The starting design was a helical minibinder of 86 residues, set against a SecDF P1 head subdomain domain-containing protein from Mycobacterium. All structures and outcomes described here are a model's predictions, plausible but never checked by experiment.

The target sequence: MKIAPLPVRPVTKSHPTTPATKCPDMGPNVPVAPADALNTCDIARANVYTLGPEIMQLGLIHVEPPKALTADFFEVTLVLDPPSAATWASFTAEHVKDHVAFIRDNLVLEAPIIEEQVTSGRIVLTTQTAEGAAQLAQLVGRPA

The starting binder: GRERLEEFYRKVMEFMDEIKEKGDRISREELKRLFSELKEEYGGLGNFAYYFENIEALLEVEEIDYEAVEYRARRLALAVHKRLLR

The two are predicted to dock like this:
Amino acid sequence: MKIAPLPVRPVTKSHPTTPATKCPDMGPNVPVAPADALNTCDIARANVYTLGPEIMQLGLIHVEPPKALTADFFEVTLVLDPPSAATWASFTAEHVKDHVAFIRDNLVLEAPIIEEQVTSGRIVLTTQTAEGAAQLAQLVGRPA
Amino acid sequence: GRERLEEFYRKVMEFMDEIKEKGDRISREELKRLFSELKEEYGGLGNFAYYFENIEALLEVEEIDYEAVEYRARRLALAVHKRLLR
């Protein structure tokens, strides 16, 4: 079973959701072209993001089952295919401190800050609950 | 160094846990003071500005959503923890 490519967009603006800053009405059926900006929330509806045009789509070999990192944190590991691993390594080397987001269904799955080059061919996403990790793994691992 | 980052992690976890335990029993003023101390001591330890800014935004609203602040403190803790794992 092949995993759907995972779109990556730059985060140009981010703000926590508040009574004054609410999630747009976005869903999987709203058409948004890769070249268009995207204004949406993360899946937890905790932040509103302004996202630039899609910068790449990552190919995945495998999404590992979620695992506890600690009692309070959970991980989902994405294993990139070789071309995507090379692309991601080059991108992260040149974009340290940049804010990027992984997208499914016009929603942000996670939006990490790039802290250093990633050469492992693996992307680790983290979340606060086992339930959130399972949801994240399911959304990232969506079949093509 | 790594020792300072471990200390930072412990302090963020304490901040997060206190909010989780007490919620709105922490006054707005006390919550802001606790956050300011954390930022002053550890705000220079790397690329965590995004996470601090998210918490600050939540503290500047007229009525603080303590669950939202706790959620964002957990995101900061996660960021620090990931740095420690490298």
């Amino acid at each position: 079973m092949k995993i759907a490519p995972l779109p990556v967009r730059p985060v140009t603006k981010s703000h926590p959701t508040t009574p004054a800053t609410k999630c747009p009405d976005m869903g999987p059926n709203v058409p948004v072209a890769p070249a268009d900006a995207l204004n949406t929330c993360d899946i937890a509806r905790a932040n509103v993001y302004t996202l630039g045009p899609e910068i790449m789509q990552l190919g995945l070999i495998h999404v590992e089952p979620p695992k506890a990192l600690t009692a309070d944190f959970f991980e989902v590991t994405l294993v990139l295919d070789p071309p995507s691993a090379a692309t991601w390594a080059s991108f992260t080397a040149e974009h340290v401190k940049d804010h990027v987001a992984f997208i499914r269904d016009n929603l942000v799955l996670e939006a990490p800050i790039i802290e250093e080059q990633v050469t492992s061919g693996r992307i680790v996403l983290t979340t606060q609950t086992a339930e959130g990790a399972a949801q994240l793994a399911q959304l990232v691992g969506r079949p093509a | 160094g790594r020792e300072r980052l471990e200390e930072f992690y412990r302090k963020v976890m304490e901040f997060m846990d206190e909010i989780k335990e007490k919620g709105d029993r922490i006054s707005r003023e006390e919550l802001k003071r606790l956050f300011s101390e954390l930022k002053e001591e550890y705000g220079g330890l790397g690329n965590f500005a995004y996470y601090f800014e998210n918490i600050e935004a939540l503290l500047e609203v007229e009525e603080i959503d303590y669950e939202a602040v706790e959620y964002r403190a957990r995101r900061l803790a996660l960021a620090v923890h990931k740095r420690l794992l490298r």

The binder met the target mainly through its third and fourth helices. On helix 3, Y50 hydrogen-bonded to the target's S14 and leaned on its H99 and I113, while binder residues N54, A57 and L58 gathered around the target's P16. Helix 4 mixed nonpolar and charged contacts: Y71 lay against the target's A46 and Q128, R74 formed a salt bridge with the target's D72, and L78 rested on the target's F73 and T126. Each variant was made from, and compared with, the best design so far, called the template.

The first swap, R86Q, changed the binder's C-terminal residue, an arginine that formed a salt bridge with E116 in a target loop. Owing to this swap, the complex was predicted to weaken. The glutamine only grazed the target's E115 and E116, and the binder's R75 lost a hydrogen bond to the target backbone. A shorter, neutral side chain was probably a poorer partner for that acidic pair. The template stayed as it was.

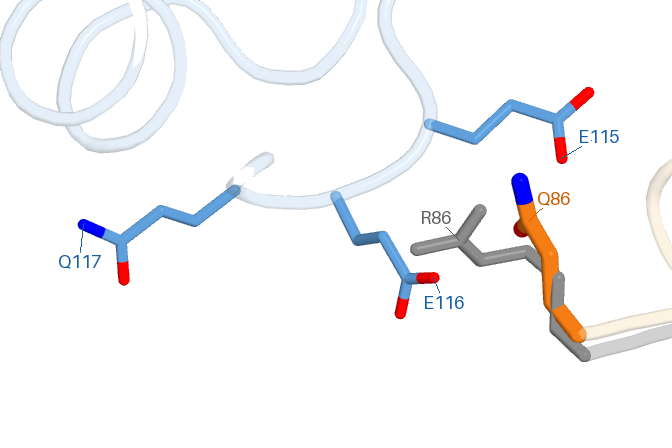
R86Q near target residues E115, E116 and Q117, with the old side chain in gray, the new one in orange and the target's residues in blue. Only one of the repeated predictions is pictured each time, with dashes for its possible hydrogen bonds; some don't hold up in repeat predictions, and the text doesn't count them.

R75E reversed a charge on helix 4, where the arginine had made a salt bridge with the target's E110 and a hydrogen bond to the backbone of its T126. The computed verdict was a gain, and this variant became the template. The glutamate itself only brushed the target's Q128. Elsewhere, binder Y50 gained a hydrogen bond to target N47 and binder R72 settled against target A46, while contacts from binder A57 to target H15 and from binder R74 to the backbone of target D72 dropped away. These changes offer no clear explanation, though the long arginine may have fitted awkwardly despite its bonds.

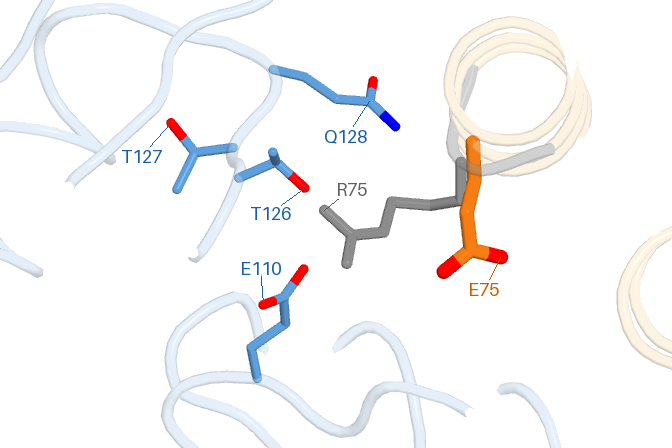
R75E with the target's E110, T126, T127 and Q128.

L58Y replaced a helix 3 leucine that sat against the target's P16. What it produced was far weaker predicted binding, and it was dropped. The model could no longer place the binder reliably, so there were no new contacts to read. One plausible reason is that the space beside the proline could hold a leucine but not a larger, rigid aromatic ring.

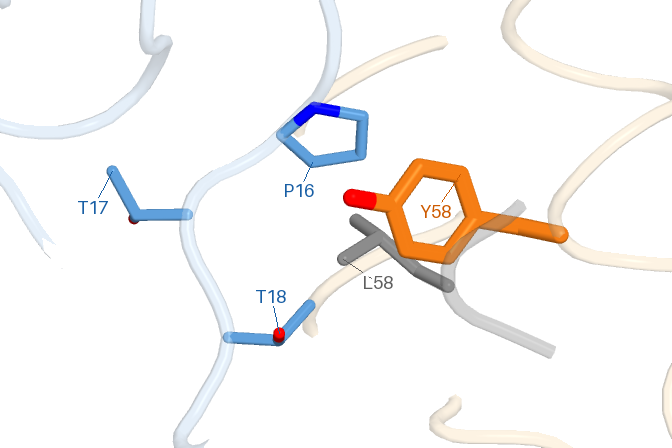
L58Y beside target residues P16, T17 and T18.

R86Q was then tried on the template carrying R75E, in which R86 lay along the target's E115 and paired with its E116. The variant's modelled grip on the target loosened. Glutamine again made only glancing contact with the two glutamates; binder R83 moved against target E115, and binder R74 came off target F73. The same result in two backgrounds suggests that the terminal salt bridge was worth having, and the arginine stayed.

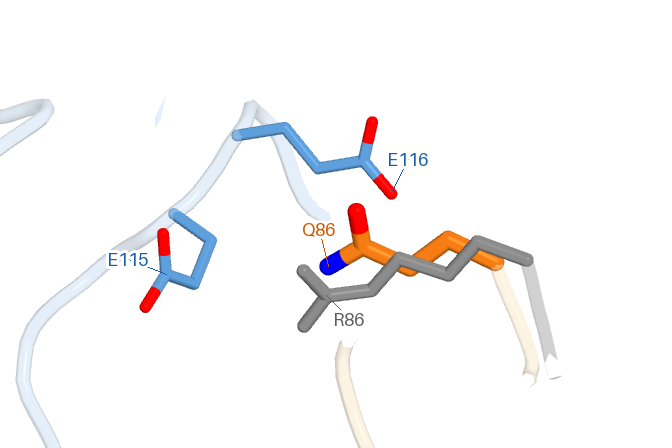
R86Q next to the target's E115 and E116.

E75H returned to the helix 4 position where glutamate just reached the target's Q128. With this swap, the complex was expected to hold about as before, so E75 remained. Histidine was just as loosely engaged with Q128. Binder Y50 switched its hydrogen bond from target N47 to S14, binder R74 regained the backbone of target D72, and binder R72 eased off target A46. Since a largely neutral histidine did as well as glutamate, the earlier gain probably owed more to removing arginine than to adding negative charge.

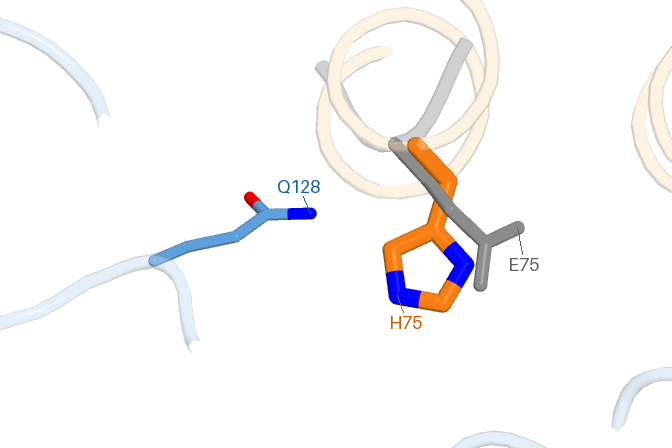
E75H with target residue Q128.

L78M altered the helix 4 leucine that rested on F73 and T126, both in strands of the target. The predicted verdict was neutral, and the template kept its leucine. Methionine covered the same two residues. The binder's Y9 and H81 also reached the target's F73, although H81 let go of target L69. A flexible, nonpolar side chain of similar volume seemed able to do the same job.

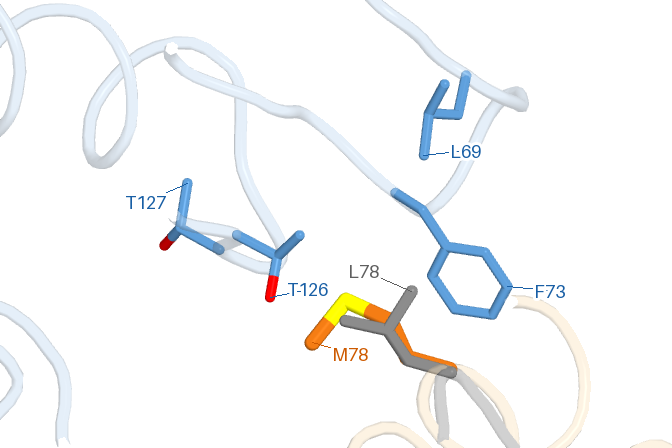
L78M among the target's L69, F73, T126 and T127.

L85M made the same substitution at the end of helix 4, where the leucine touched the target's L69. What came of it was essentially unaltered binding in the model. The methionine found no lasting contact, while binder R86 added a salt bridge to target E115. Either the leucine's contact was worth little or the new charge pair made up for it.

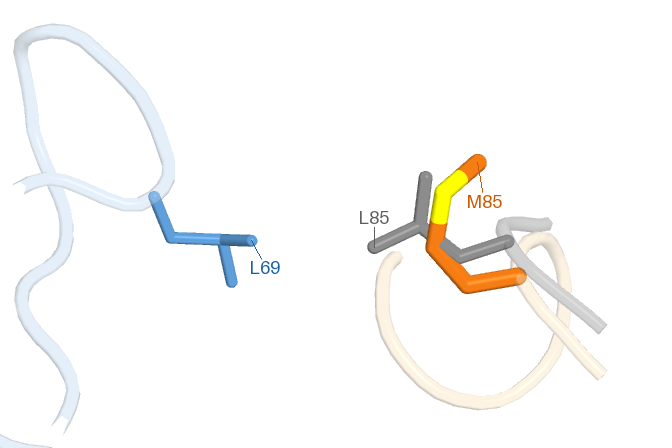
L85M beside target residue L69.

L38I changed a helix 2 residue that had no regular contact with the target. The variant's predicted grip neither tightened nor loosened. Isoleucine stayed out of the interface too, and exchanging one nonpolar isomer for another presumably left the binding face undisturbed.

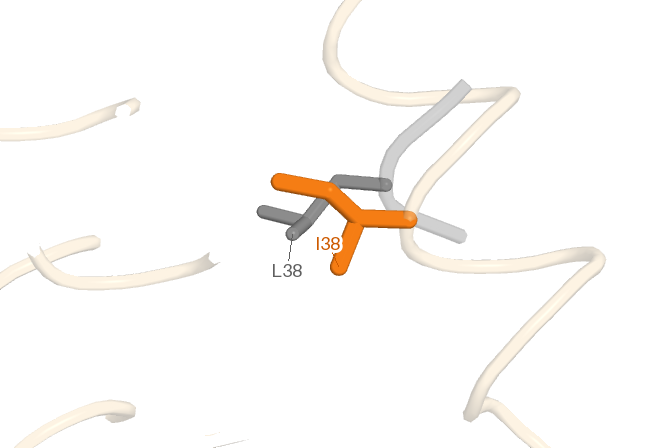
L38I, with no target residue close enough to be drawn.

N47L concerned the binder's own N47, in the loop before helix 3, which skimmed the target's K97 and E115. After the swap, the computed complex was about as strong as before, and the template was unchanged. Leucine did nestle more closely against both residues. They are charged loop residues, however, and covering them with a greasy side chain probably offered little reward.

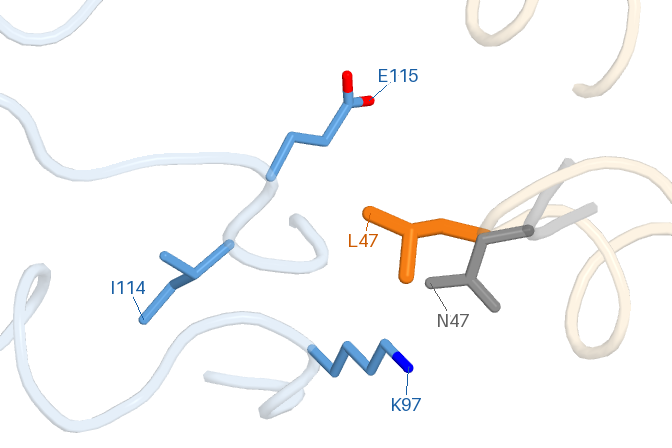
The binder's N47L with the target's K97, I114 and E115.

L78V put a smaller, beta-branched residue in place of the leucine lying on the target's F73 and T126. The model's verdict was a loss. Valine still reached both, but binder R74 lost its contact with target F73, and binder H81 shifted from target T70 to F73. Given that methionine had been tolerated, valine may have been too short to fill the space well, and it is also less comfortable in a helix. Leucine was retained.

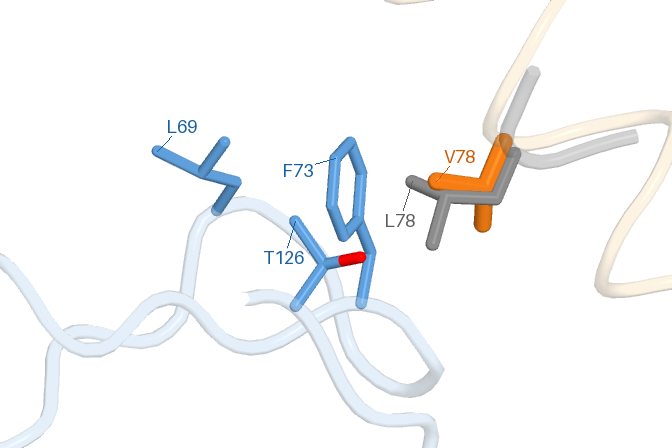
L78V against target residues L69, F73 and T126.

L85T brought a small polar side chain to the position where leucine met the target's L69. What it yielded was much the same predicted binding. Like methionine, threonine made no persistent contact, and binder R86 again picked up a salt bridge to target E115. The contact with L69 from this end of the helix looked dispensable.

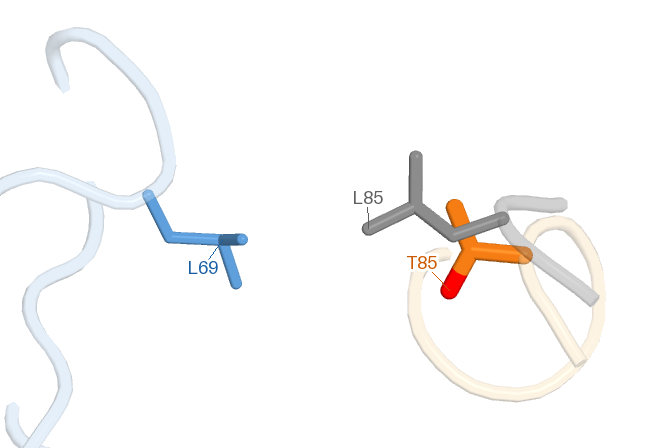
L85T near the target's L69.

R72H replaced a helix 4 arginine that lay against the target's A46 and hydrogen-bonded to both that residue's backbone and the target's N47. The variant's predicted grip tightened greatly, and it became the template, now carrying R72H/R75E. Histidine kept the backbone bond to A46 and also settled onto the target's P16. Around it, binder Y71 reached target A44, binder E75 formed a hydrogen bond with target Q128, and binder Y50 traded target N47 for S14. The compact ring probably suited this spot because it could offer a flat face to the proline while still hydrogen-bonding, which may have let its neighbors seat more closely.

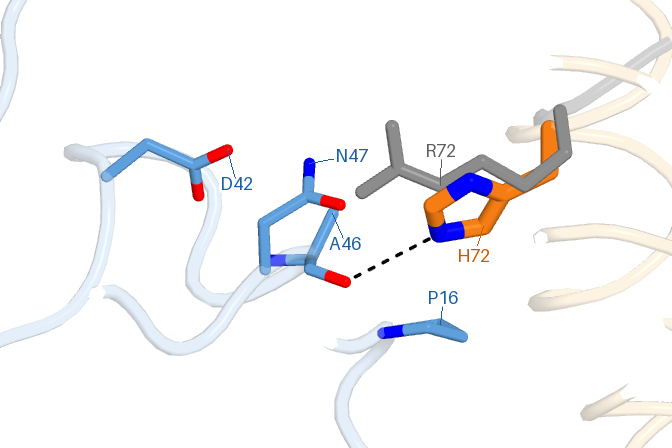
R72H with target residues P16, D42, A46 and N47.

H81Y enlarged a ring on helix 4 that lay across the target's L69 and T70. With tyrosine there, the complex was predicted to stay much as it was, so the swap was not kept. The new ring touched the same pair, suggesting that either ring could cover this patch and that the extra size and hydroxyl added little.

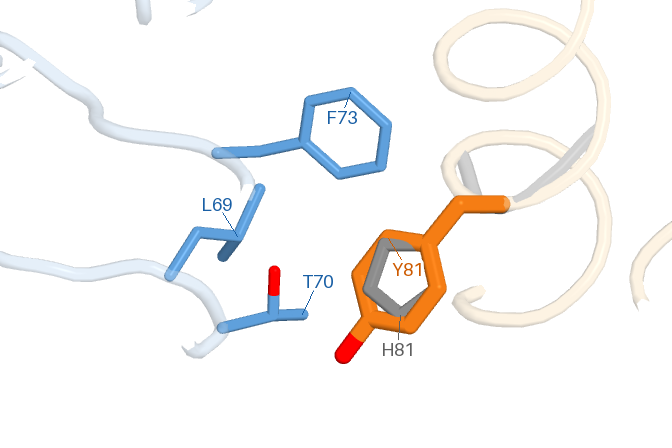
H81Y alongside the target's L69, T70 and F73.

A57I added bulk on helix 3, where the alanine touched the target's P16. The computed verdict was neutral, and alanine stayed. Isoleucine held on to P16 and extended to the target's H15. There was evidently room for a larger side chain, but the added contact may have been too peripheral to matter.

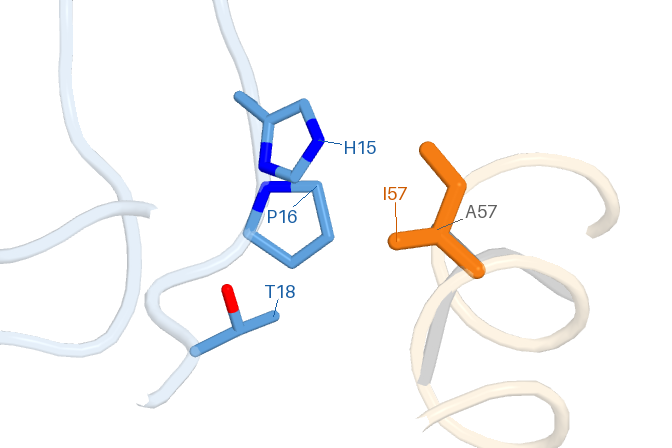
A57I with target residues H15, P16 and T18.

L85N exchanged the leucine next to the target's L69 for a polar amide. What this produced was effectively unchanged binding in the prediction. Asparagine did not stay in touch with the target, and this time no other contact appeared in compensation. Together with methionine and threonine, it pointed to position 85 contributing little.

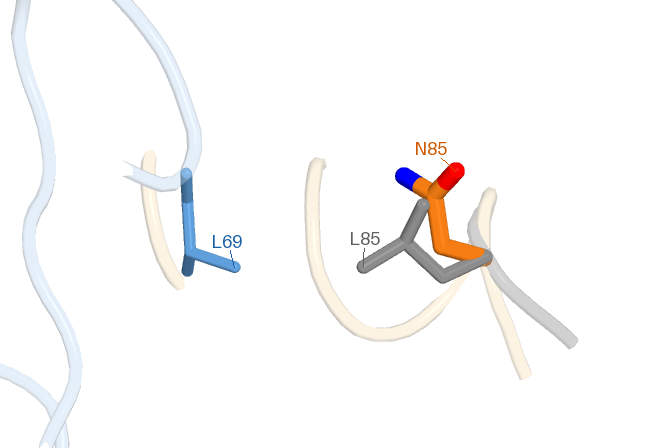
L85N and the target's L69.

A49D introduced a negative charge early in helix 3, at an alanine with no settled contact on the target. The expected grip of this variant was neither firmer nor looser. The aspartate also stayed clear of the target, although binder R74 lost its salt bridge with target D72. That bridge may therefore have been a modest part of what R74 contributed.

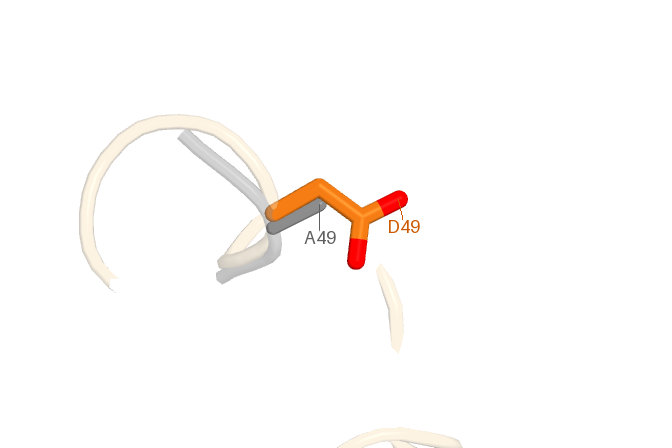
A49D, with no target residue near enough to appear.

R83K kept the positive charge at a helix 4 position where arginine only just reached the target's E115. Following the swap, the modelled complex held about as well as before, and the template kept R83. Lysine did form a salt bridge with E115. Charge pairs near the edge of an interface compete with water, which could be why this one brought no clear benefit.

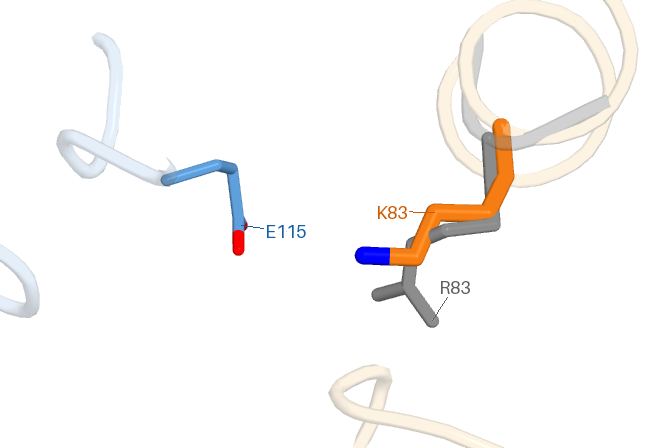
R83K beside target residue E115.

Y71H shrank the helix 4 ring that lay over the target's A44, A46 and Q128, at a position whose backbone also hydrogen-bonded to Q128. The predicted verdict was neutral, leaving tyrosine in place. Histidine gave up A44, kept the other contacts and added a side-chain hydrogen bond to Q128, while binder E75 lost its own bond to that glutamine. The gains and losses appeared to cancel.

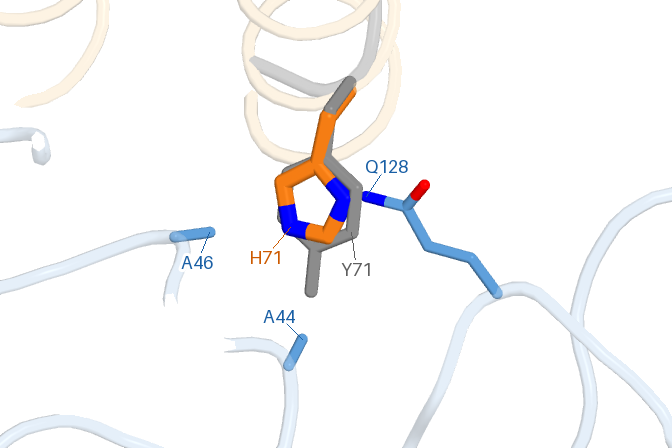
Y71H with the target's A44, A46 and Q128.

The best design overall was R72H/R75E, which was predicted to bind far better than the start and had a confidently modelled interface.

Its sequence: GRERLEEFYRKVMEFMDEIKEKGDRISREELKRLFSELKEEYGGLGNFAYYFENIEALLEVEEIDYEAVEYHARELALAVHKRLLR

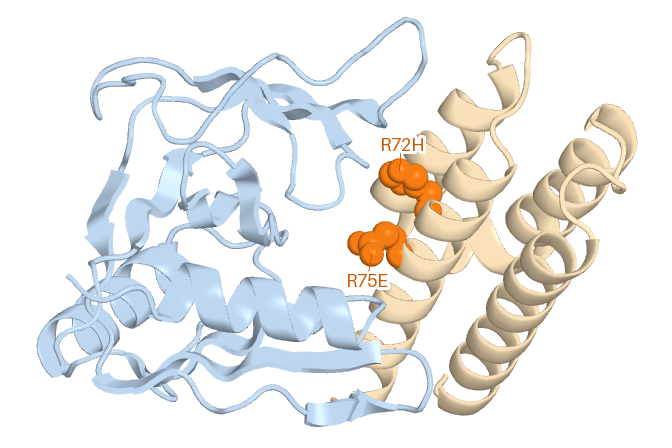
The whole final complex, with the target in pale blue, the binder in pale orange and the side chains that differ from the start as orange spheres.

Above all, the predictions favor a close fit around the target's P16. In the best design the binder's N54, A57, L58 and H72 surrounded it, with histidine much preferred to arginine at position 72, where it could touch the proline and still bond to the backbone of target A46. Position 57 accepted alanine or isoleucine, whereas 58 strongly favored leucine over tyrosine. Over the target's F73 and T126, binder position 78 did best with a nonpolar side chain as long as leucine or methionine. Either histidine or tyrosine served at binder positions 71 and 81.

Among polar contacts, the predictions favor arginine at binder position 86, facing the target's E115 and E116, and glutamate or histidine at binder position 75. The binder's Y50, R74 and K82 also made polar links in the final interface, including to the target's S14, D72 and E110 respectively, but were never swapped, so their worth is untested. Binder positions 38, 47, 49, 83 and 85 were indifferent to the swaps tried. The choices the predictions argue against are tyrosine at 58, valine at 78, glutamine at 86 and arginine at 72 or 75.